# Tuning a minibinder for a transposase domain

The target is a Tc1-like transposase DDE domain-containing protein.

Target sequence: MEDVLEVYSRPYDETRPVVCMDEKPVQLLAEAREGITSKKTGIRYQDNEYVRNGTCSIFLFTEPLAGWRYTEAKEQRTRIDWAGSIKWLIDEQYPTAEQVILVCDNLNTHNVASLYEAFPPDEALRLAKRLEIHHTPKHGSWLDIAEIELSALGNQCLAKRRISNVKELNEELAAWNTERNASQKGVNWQFTTDDARIKLKHLYPILNF

Starting minibinder: QMTEEELAEEEDELHEIYEQLKRISDAMEENGNDDSEAYDEVLEAQYDTTLAIIRTYQERNRVREAARQQ

A model of the two together, with the target as the first chain:
């Protein structure tokens, strides 16, 4: 708790961006069978049942104070998969930052050892020097900013779709990333405690307390 | 210009608001209402409240540091 709070309390420093990440498992679904026409009556029976077609993982990164996010689905969430995402984050998204300050949960893949498993020692050391890792508490509520973004992704991108493979999922994620980043969701410097009270009051009847 | 004590009170209220917003989103997920416009509004409120907590923390530290510079 205090460790992540200390990170969030630091003055803004564009050379040391604070980036939150999290992962979300996704069940892939394929259509089971096309409709069946009864030869006796001629009536077409169509049942769009879906069957499980394996799982994959969505990796999400966000710099909350900059209002951007990036998502990518991978077939697995191994140490090598995480390390590859970190290399992308450092080399492609933040090539000029002195360090990336990463906030994520304490999964066994989320540490420097994963870099040494995936890359030659010189490359792993280079990446490790560019990275400062902070782990969220197991049950941190408001500290899980990436989790909020994953819930929004679930509702806005995935809720009304049945996606059957990682390639199709990544096409949908790319569209979601582009639209959400273009709206600049994430930075509302005008949002006050009064605004929060008003929002809660308007939303309170939904819970029927 | 808010005092450190006033900022701490704001921070506490923001945390309480976040917890209630979280209870609302959890209830909507349990009831299968997590594909609605209302669910998006709750998530947006959670996000904005979280950023307000961070900004309050940063301002509280700024006020504290300014007091030490005397």
């Amino acid at each position: 708790m205090e460790d992540v709070l200390e990170v969030y309390s630091r003055p803004y420093d564009e050379t040391r961006p604070v980036v939150c990440m999290d992962e979300k498992p996704v069940q892939l679904l394929a259509e089971a069978r096309e409709g069946i026409t009864s030869k006796k009556t001629g009536i077409r029976y169509q049942d769009n049942e879906y069957v499980r077609n394996g799982t994959c993982s969505i990796f999400l990164f966000t710099e909350p104070l900059a209002g951007w996010r990036y998502t990518e689905a991978k077939e697995q969430r191994t140490r090598i998969d995480w390390a590859g995402s970190i290399k992308w984050l450092i080399d492609e998204q933040y090539p000029t930052a002195e360090q990336v300050i990463l906030v994520c949960d304490n999964l066994n893949t989320h540490n420097v050892a994963s870099l040494y498993e995936a890359f030659p020692p010189d490359e792993a050391l280079r990446l490790a020097k560019r990275l400062e890792i902070h782990h969220t508490p197991k049950h941190g509520s408001w500290l899980d900013i990436a989790e909020i973004e994953l819930s929004a992704l679930g509702n806005q991108c995935l809720a009304k779709r049945r996606i059957s493979n990682v390639k199709e999922l990544n096409e949908e994620l790319a569209a979601w990333n582009t639209e959400r980043n273009a709206s600049q969701k994430g930075v509302n410097w005008q949002f006050t405690t009064d605004d929060a009270r008003i929002k809660l009051k308007h939303l309170y009847p939904i819970l029927n307390f | 210009q808010m005092t450190e004590e006033e900022l701490a009170e704001e921070e506490d209220e923001l945390h309480e608001i976040y917890e209630q917003l979280k209870r609302i989103s959890d209830a909507m997920e349990e009831n299968g209402n997590d594909d609605s416009e209302a669910y998006d509004e709750v998530l947006e409120a959670q996000y904005d409240t979280t950023l307000a907590i961070i900004r309050t923390y940063q301002e509280r530290n700024r006020v504290r540091e300014a007091a030490r510079q005397q």

All structures and outcomes here are computed predictions, with no binding measurements behind them.

## 1. Positions 13, 34 and 58

The first mutant changes binder glutamate 13 to arginine, aspartate 34 to tyrosine and glutamine 58 to tyrosine. Glu13 forms a salt bridge with target Arg197, Asp34 grazes target Asn155, and Gln58 hydrogen-bonds to the target's Arg10 backbone. Claim: this is a better predicted binder than the template, our best design so far. Agree or disagree?

Result: Disagree; it is predicted to bind worse. No reliable pose emerges, though placing arginine opposite arginine plausibly causes repulsion.

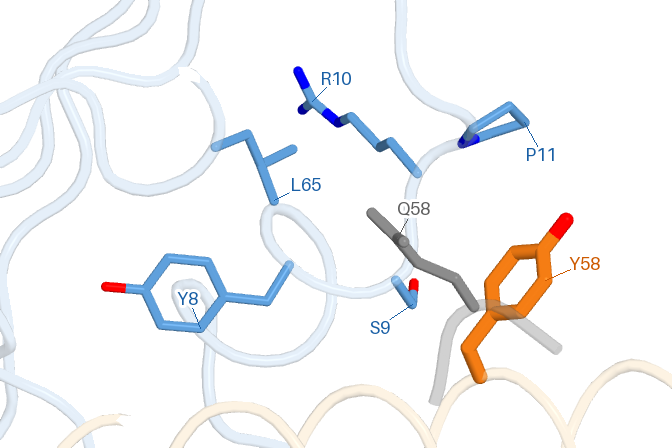
Glutamine 58 to tyrosine, with the old side chain gray, the new one orange, and target residues including Ser9 and Arg10 blue. Dashes in these pictures mark polar contacts in a single prediction; the description keeps to bonds found in a majority of the models.

## 2. Positions 27, 29 and 39

Next come alanine 27 to glycine, glutamate 29 to arginine and tyrosine 39 to phenylalanine. The first two brush target Leu207 and Ser151, while Tyr39 rests against target Asn155. Does the modelled binder attach better?

Result: No, it is predicted to attach about as before. Arg29 gains a hydrogen bond to target Ser151, and binder Asn61 loses its own. Phe39 keeps the tyrosine's contact, suggesting that the hydroxyl is dispensable.

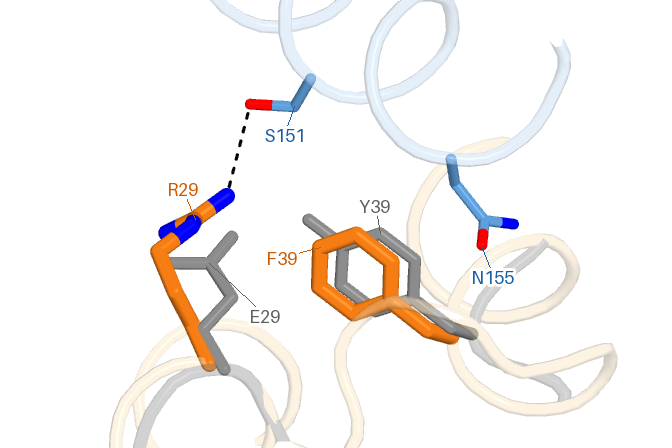
Tyrosine 39 to phenylalanine and glutamate 29 to arginine, with target Ser151 and Asn155.

## 3. Positions 45 and 58

This mutant takes alanine 45 to glutamate and glutamine 58 to phenylalanine. Ala45 touches target Lys199, and Gln58 meets target Ser9 and Arg10. Which way does predicted binding move?

Result: Downward, with no dependable pose. As in mutant 1, a bulky ring replaces a hydrogen-bonding amide at position 58, but neither mutant isolates that change.

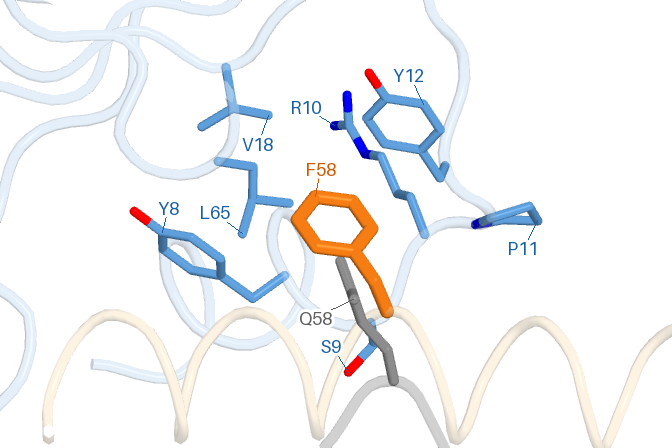
Glutamine 58 to phenylalanine, near target Ser9, Arg10 and Tyr12.

## 4. Positions 15 and 54

Binder His15 leans on target Trp142, and binder Ile54 on target Tyr8. Can changing histidine 15 to valine and isoleucine 54 to valine be regarded as beneficial?

Result: No, the pair is predicted to be inconsequential. Both valines keep those partners, and Val54 adds target Ser9, while contacts elsewhere come and go. Smaller hydrophobic side chains seem sufficient here.

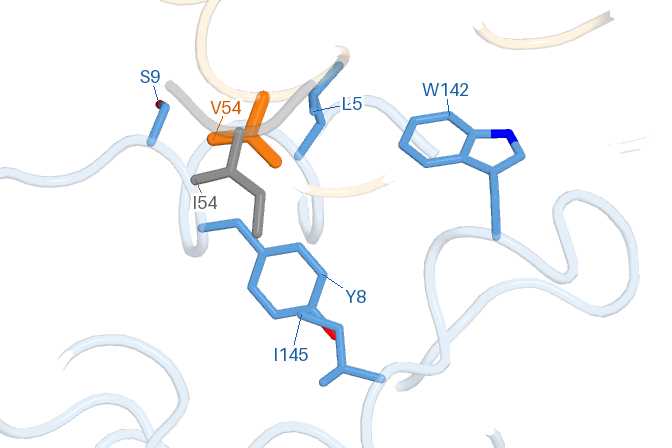
Isoleucine 54 to valine, among target Tyr8, Ser9 and Trp142.

## 5. Positions 41 and 61

Here the substitutions are glutamate 41 to lysine and asparagine 61 to aspartate. Glu41 skims target Leu203, and Asn61 hydrogen-bonds to the target's Ser9 backbone. Does this improve or worsen predicted binding?

Result: It worsens it, and the pose is uncertain. Aspartate lacks asparagine's hydrogen-bond donor and adds negative charge, either of which may hurt, as may the charge reversal at position 41.

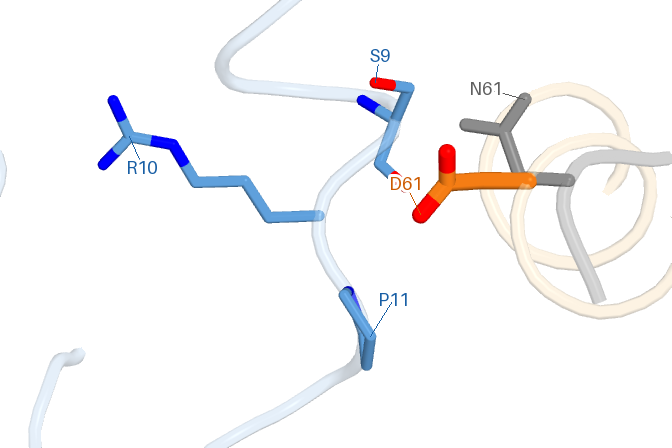
Asparagine 61 to aspartate, beside target Ser9, Arg10 and Pro11.

## 6. Positions 47 and 55

In the binder's second helix, Tyr47 spans target Ile145, Ile148, Glu149, Lys185 and Gly186. Binder Arg55 lies against target Trp189 and hydrogen-bonds to the nearby backbone. Would you expect tyrosine 47 to methionine plus arginine 55 to glutamate to destabilise the complex?

Result: No, predicted stability stays about the same. Met47 keeps only the two isoleucines, and Glu55 loses the hydrogen bonds. The hydrophobic contact may be the part that counts.

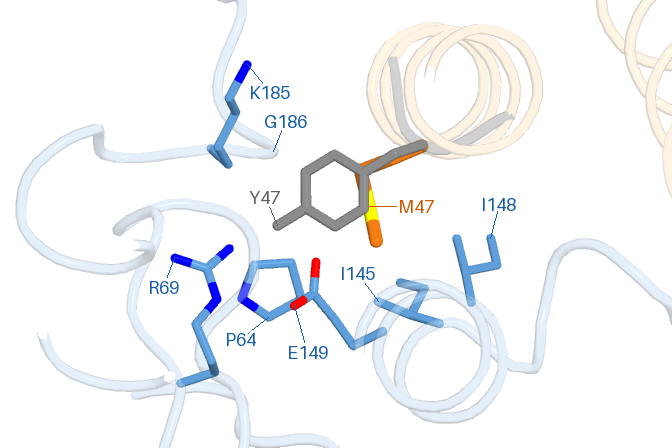
Tyrosine 47 to methionine, facing target Ile145, Ile148 and Glu149.

## 7. Position 48

Binder Asp48 sits against target Phe191. Claim: changing aspartate 48 to asparagine gives a better predicted binder. Agree or disagree?

Result: Disagree; the prediction is about equal. Asn48 keeps the contact, probably because it has nearly the same size and shape. The charge appears unnecessary in this template.

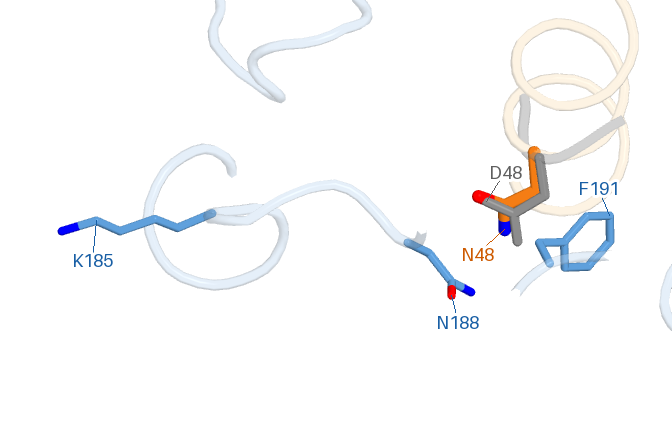
Aspartate 48 to asparagine, with target Lys185, Asn188 and Phe191.

## 8. Position 18

In the binder's first helix, Tyr18 contacts target Ser141 and Trp142, hydrogen-bonding to the serine's backbone. After changing tyrosine 18 to isoleucine, is the binder expected to attach better?

Result: No, about as before. Ile18 retains only target Trp142, and binder Gln58 also loses its hydrogen bond. Neither bond looks essential.

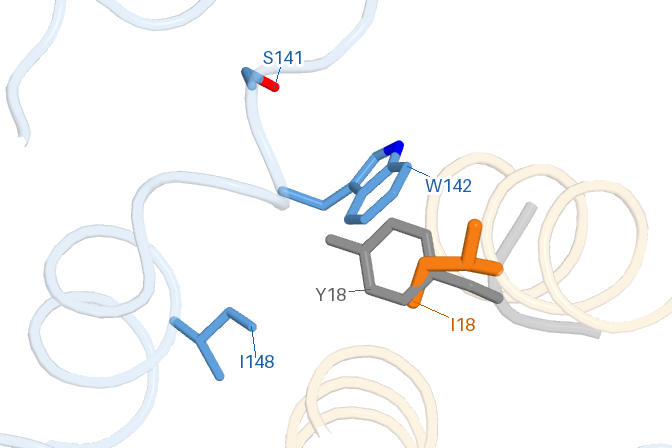
Tyrosine 18 to isoleucine, near target Ser141, Trp142 and Ile148.

## 9. Positions 10, 19 and 52

This mutant changes glutamate 10, glutamate 19 and alanine 52 to leucine. Glu10 hydrogen-bonds to target Thr193, Glu19 has no consistent partner, and Ala52 just reaches target Phe191. In which direction does predicted binding move?

Result: Downward. The binder cannot be placed reliably, so the cause is open. Losing the hydrogen bond and crowding the phenylalanine are both candidates.

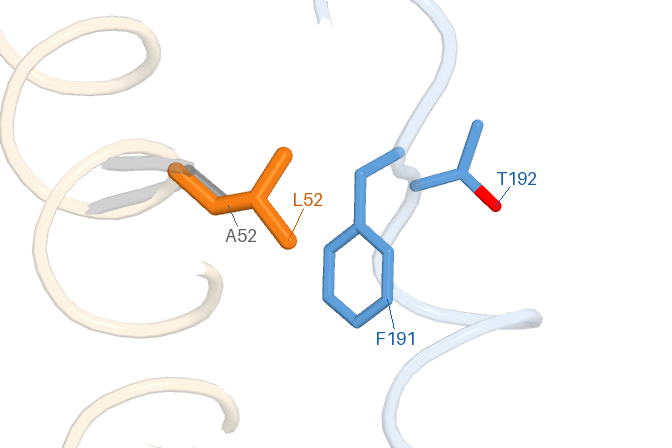
Alanine 52 to leucine, overlaid on the template's pose beside target Phe191 and Thr192.

## 10. Positions 18 and 35

Now take tyrosine 18 to threonine and aspartate 35 to asparagine. Tyr18 meets target Ser141 and Trp142, while Asp35, in the binder's loop, brushes target Asn155 and Ala159. Is this beneficial for engaging the target?

Result: No, it is predicted to make little difference. Thr18 still touches the tryptophan, and Asn35 stays peripheral. Again, position 18 seems not to need a ring.

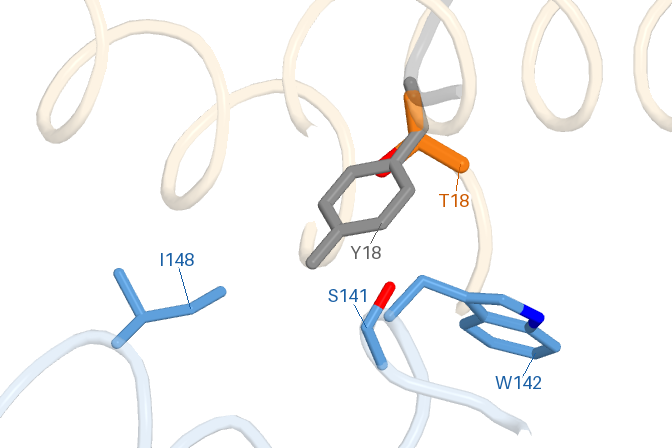
Tyrosine 18 to threonine, with target Ser141, Trp142 and Ile148.

## 11. Positions 43, 46 and 55

The substitutions are leucine 43 to glutamate, glutamine 46 to isoleucine and arginine 55 to glutamate. Leu43 nestles against target Ser151 and Ala152, Gln46 grazes target Ile148, and Arg55 engages the target loop around Trp189. Does predicted binding improve or worsen?

Result: It worsens, leaving no trustworthy pose. Glu55 is tolerated in mutant 6, so suspicion falls on the others, particularly the charge introduced at Leu43's packing site.

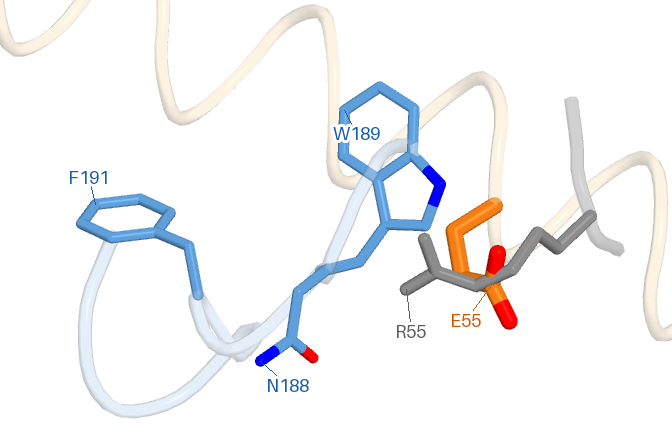
Arginine 55 to glutamate, beside target Asn188, Trp189 and Phe191.

## 12. Positions 13, 15 and 35

This mutant combines glutamate 13 to tryptophan, histidine 15 to isoleucine and aspartate 35 to serine. Glu13 pairs with target Arg197, His15 touches target Trp142, and Asp35 skims target Asn155. Would you expect a less stable complex?

Result: Yes, it is predicted to be destabilised, with no settled pose. As in mutant 1, the acid at position 13 is gone, which implicates the salt bridge without proving its role.

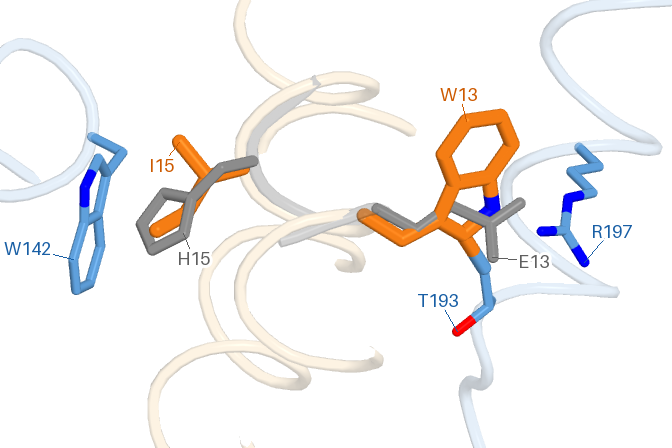
Glutamate 13 to tryptophan and histidine 15 to isoleucine, with target Trp142, Thr193 and Arg197.

## 13. Position 57

The template is still the starting design, whose Tyr57 lies against target Leu5 and Ser9. Claim: tyrosine 57 to leucine makes a better predicted binder. Agree or disagree?

Result: Agree; it is predicted to bind far better and becomes the template. Leu57 keeps target Ser9 and trades Leu5 for Trp142, which binder Ile54 now touches too. Binder Arg55 gains a hydrogen bond, while Ile24 and Asn61 each give up a contact. The compact leucine may let the second helix fit more snugly against the tryptophan.

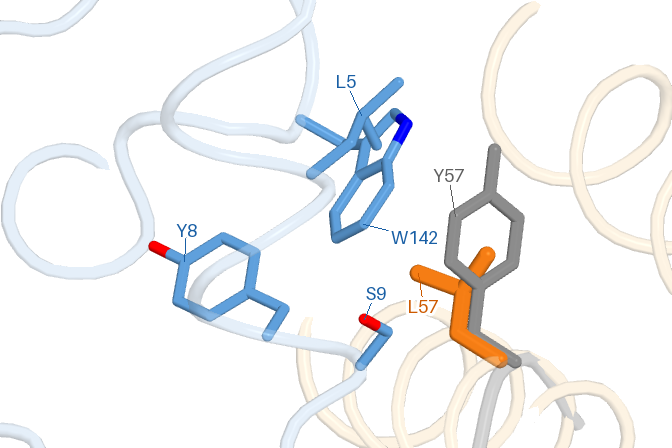
Tyrosine 57 to leucine, among target Leu5, Tyr8, Ser9 and Trp142.

## 14. Positions 15 and 55

In the new template, His15 contacts target Trp142, and Arg55 hydrogen-bonds to the target backbone at Asn188, Trp189 and Phe191. With histidine 15 to serine and arginine 55 to asparagine, does the modelled binder attach better?

Result: No, it is predicted to attach about as before. Both shorter side chains scarcely reach the target, so the original contacts probably contribute little.

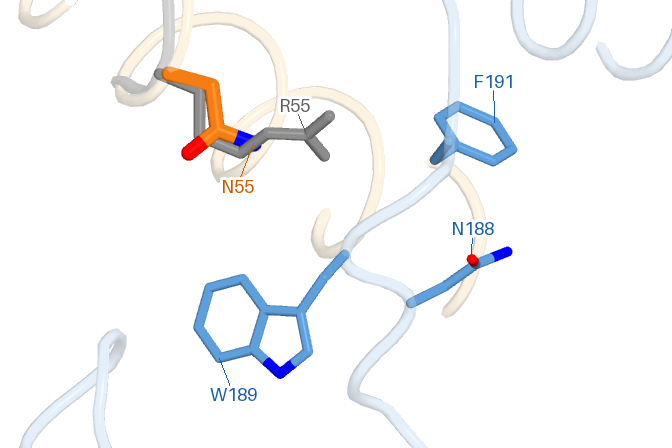
Arginine 55 to asparagine, near target Asn188, Trp189 and Phe191.

## 15. Positions 35 and 61

Next are aspartate 35 to glycine and asparagine 61 to arginine. Asp35 lightly touches target Asn155 and Ala159, and Asn61 now only brushes target Ser9 and Pro11. Which way does predicted binding move?

Result: Upward, and both substitutions join the template. Arg61 forms a salt bridge with target Glu6, hydrogen-bonds to target Ser9 and lies along target Arg10. Gly35 makes only glancing contact, and binder Ile54 leaves the tryptophan. Charge pairing is a likely reason and fits the setback with aspartate in mutant 5, though glycine may contribute.

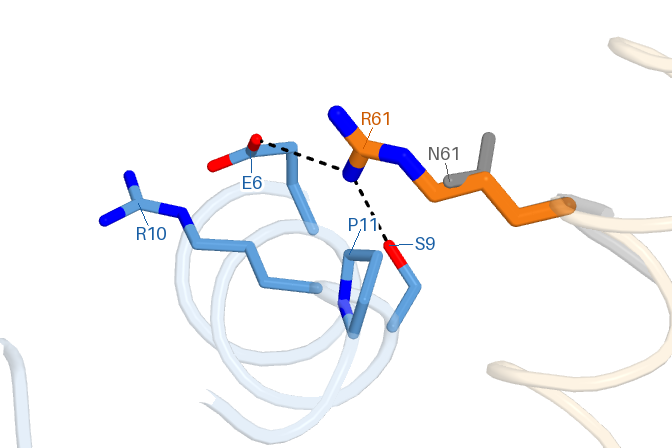
Asparagine 61 to arginine, with target Glu6, Ser9 and Arg10.

## 16. Positions 20, 21 and 50

This mutant changes glutamine 20 to glutamate, leucine 21 to alanine and threonine 50 to alanine. Gln20 and Leu21 both contact target Leu200, and Thr50 meets target Ile145. Can the set be regarded as beneficial?

Result: Yes, it is predicted to be beneficial, and the template takes all three. Glu20 stays on target Leu200 while Ala21 largely withdraws. Ala50 now touches target Trp142, as does binder Ile54 once more. Smaller side chains may allow closer seating, but no single substitution can take the credit.

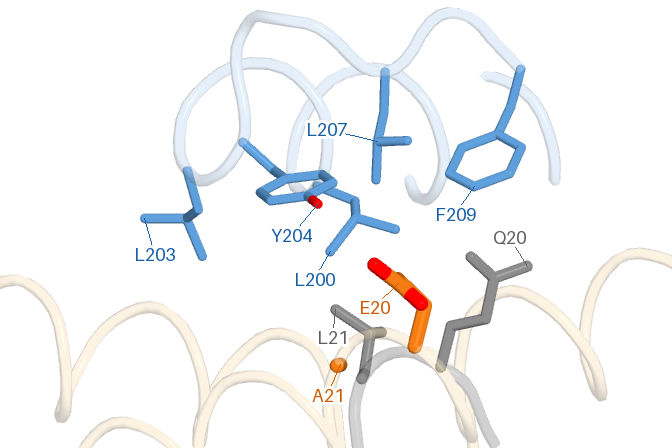
Glutamine 20 to glutamate and leucine 21 to alanine, facing target Leu200, Leu203 and Tyr204.

## 17. Position 48

Binder Asp48 now rests against target Trp189 and Phe191 and forms a salt bridge with target Lys199. Does aspartate 48 to glutamate improve or worsen predicted binding?

Result: It worsens it greatly, so the template stands. Glu48 keeps the salt bridge and the phenylalanine but loses target Trp189. Although binder Tyr47 and Arg55 gain hydrogen bonds, Gly35 loses one, and Ala50 and Ile54 come off target Trp142. Since asparagine is tolerated in the starting design, the trouble may be extra length nudging the helix aside.

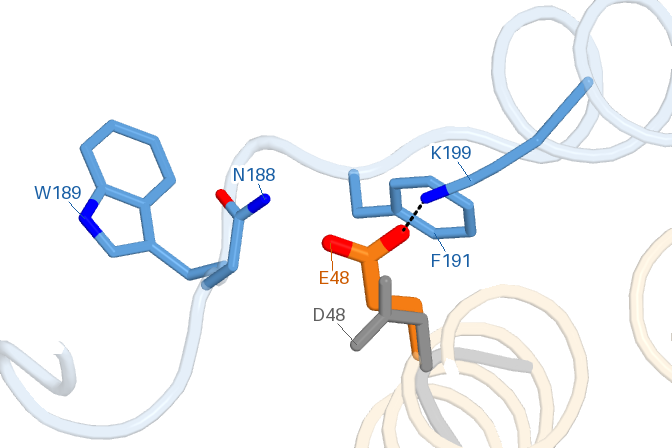
Aspartate 48 to glutamate, beside target Trp189, Phe191 and Lys199.

## 18. Position 39

Early in the binder's second helix, Tyr39 rests on target Asn155. Would you expect tyrosine 39 to serine to destabilise the complex?

Result: Yes, it is predicted to be strongly destabilised, with no convincing pose, and the template is kept. Phenylalanine is tolerated in mutant 2, so the ring's broad surface is probably what serine lacks.

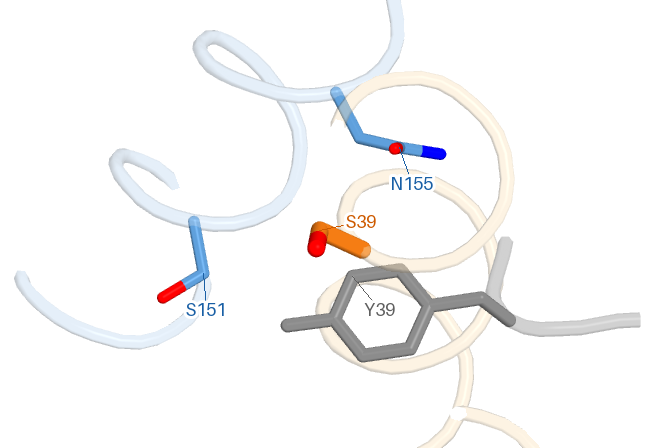
Tyrosine 39 to serine, overlaid on the template's pose near target Ser151 and Asn155.

## What this target wants

The best design is mutant 16, predicted to bind far better than the start and modelled with a confident interface. It carries Glu20, Ala21, Gly35, Ala50, Leu57 and Arg61.

Final sequence: QMTEEELAEEEDELHEIYEEAKRISDAMEENGNDGSEAYDEVLEAQYDTALAIIRTLQERRRVREAARQQ

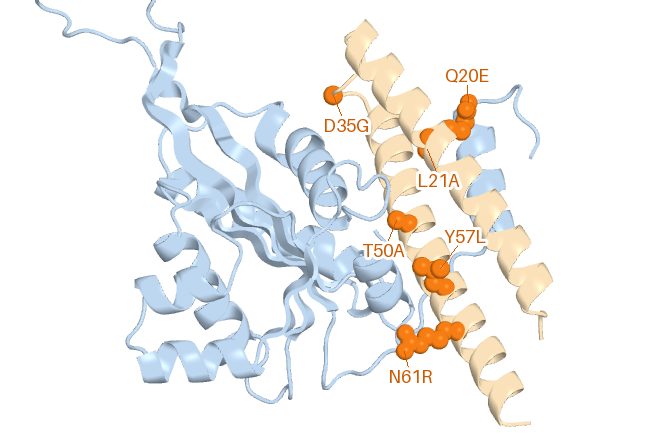
The final complex, with the target pale blue, the binder pale orange and side chains that differ from the start as orange spheres.

The predictions favor compact hydrophobic side chains around target Trp142. Leucine at binder position 57 has the clearest support, with Ala50, Ile53 and Ile54 completing the patch. They also favor an aromatic ring at position 39 against target Asn155, and a short side chain at 48 beside target Phe191.

Evidence from combined substitutions is less direct. It favors arginine at binder position 61 opposite target Glu6, glutamate at 13 opposite target Arg197, and keeping Leu43 and Gln58. Binder positions 15, 18 and 55 look forgiving, and 47 accepts methionine.

The clearest things to avoid are shrinking position 39 to serine and lengthening 48 to glutamate. Acids at 43 or 61, rings at 58 and replacements for Glu13 also deserve caution, as they appear only in mutants predicted to bind worse.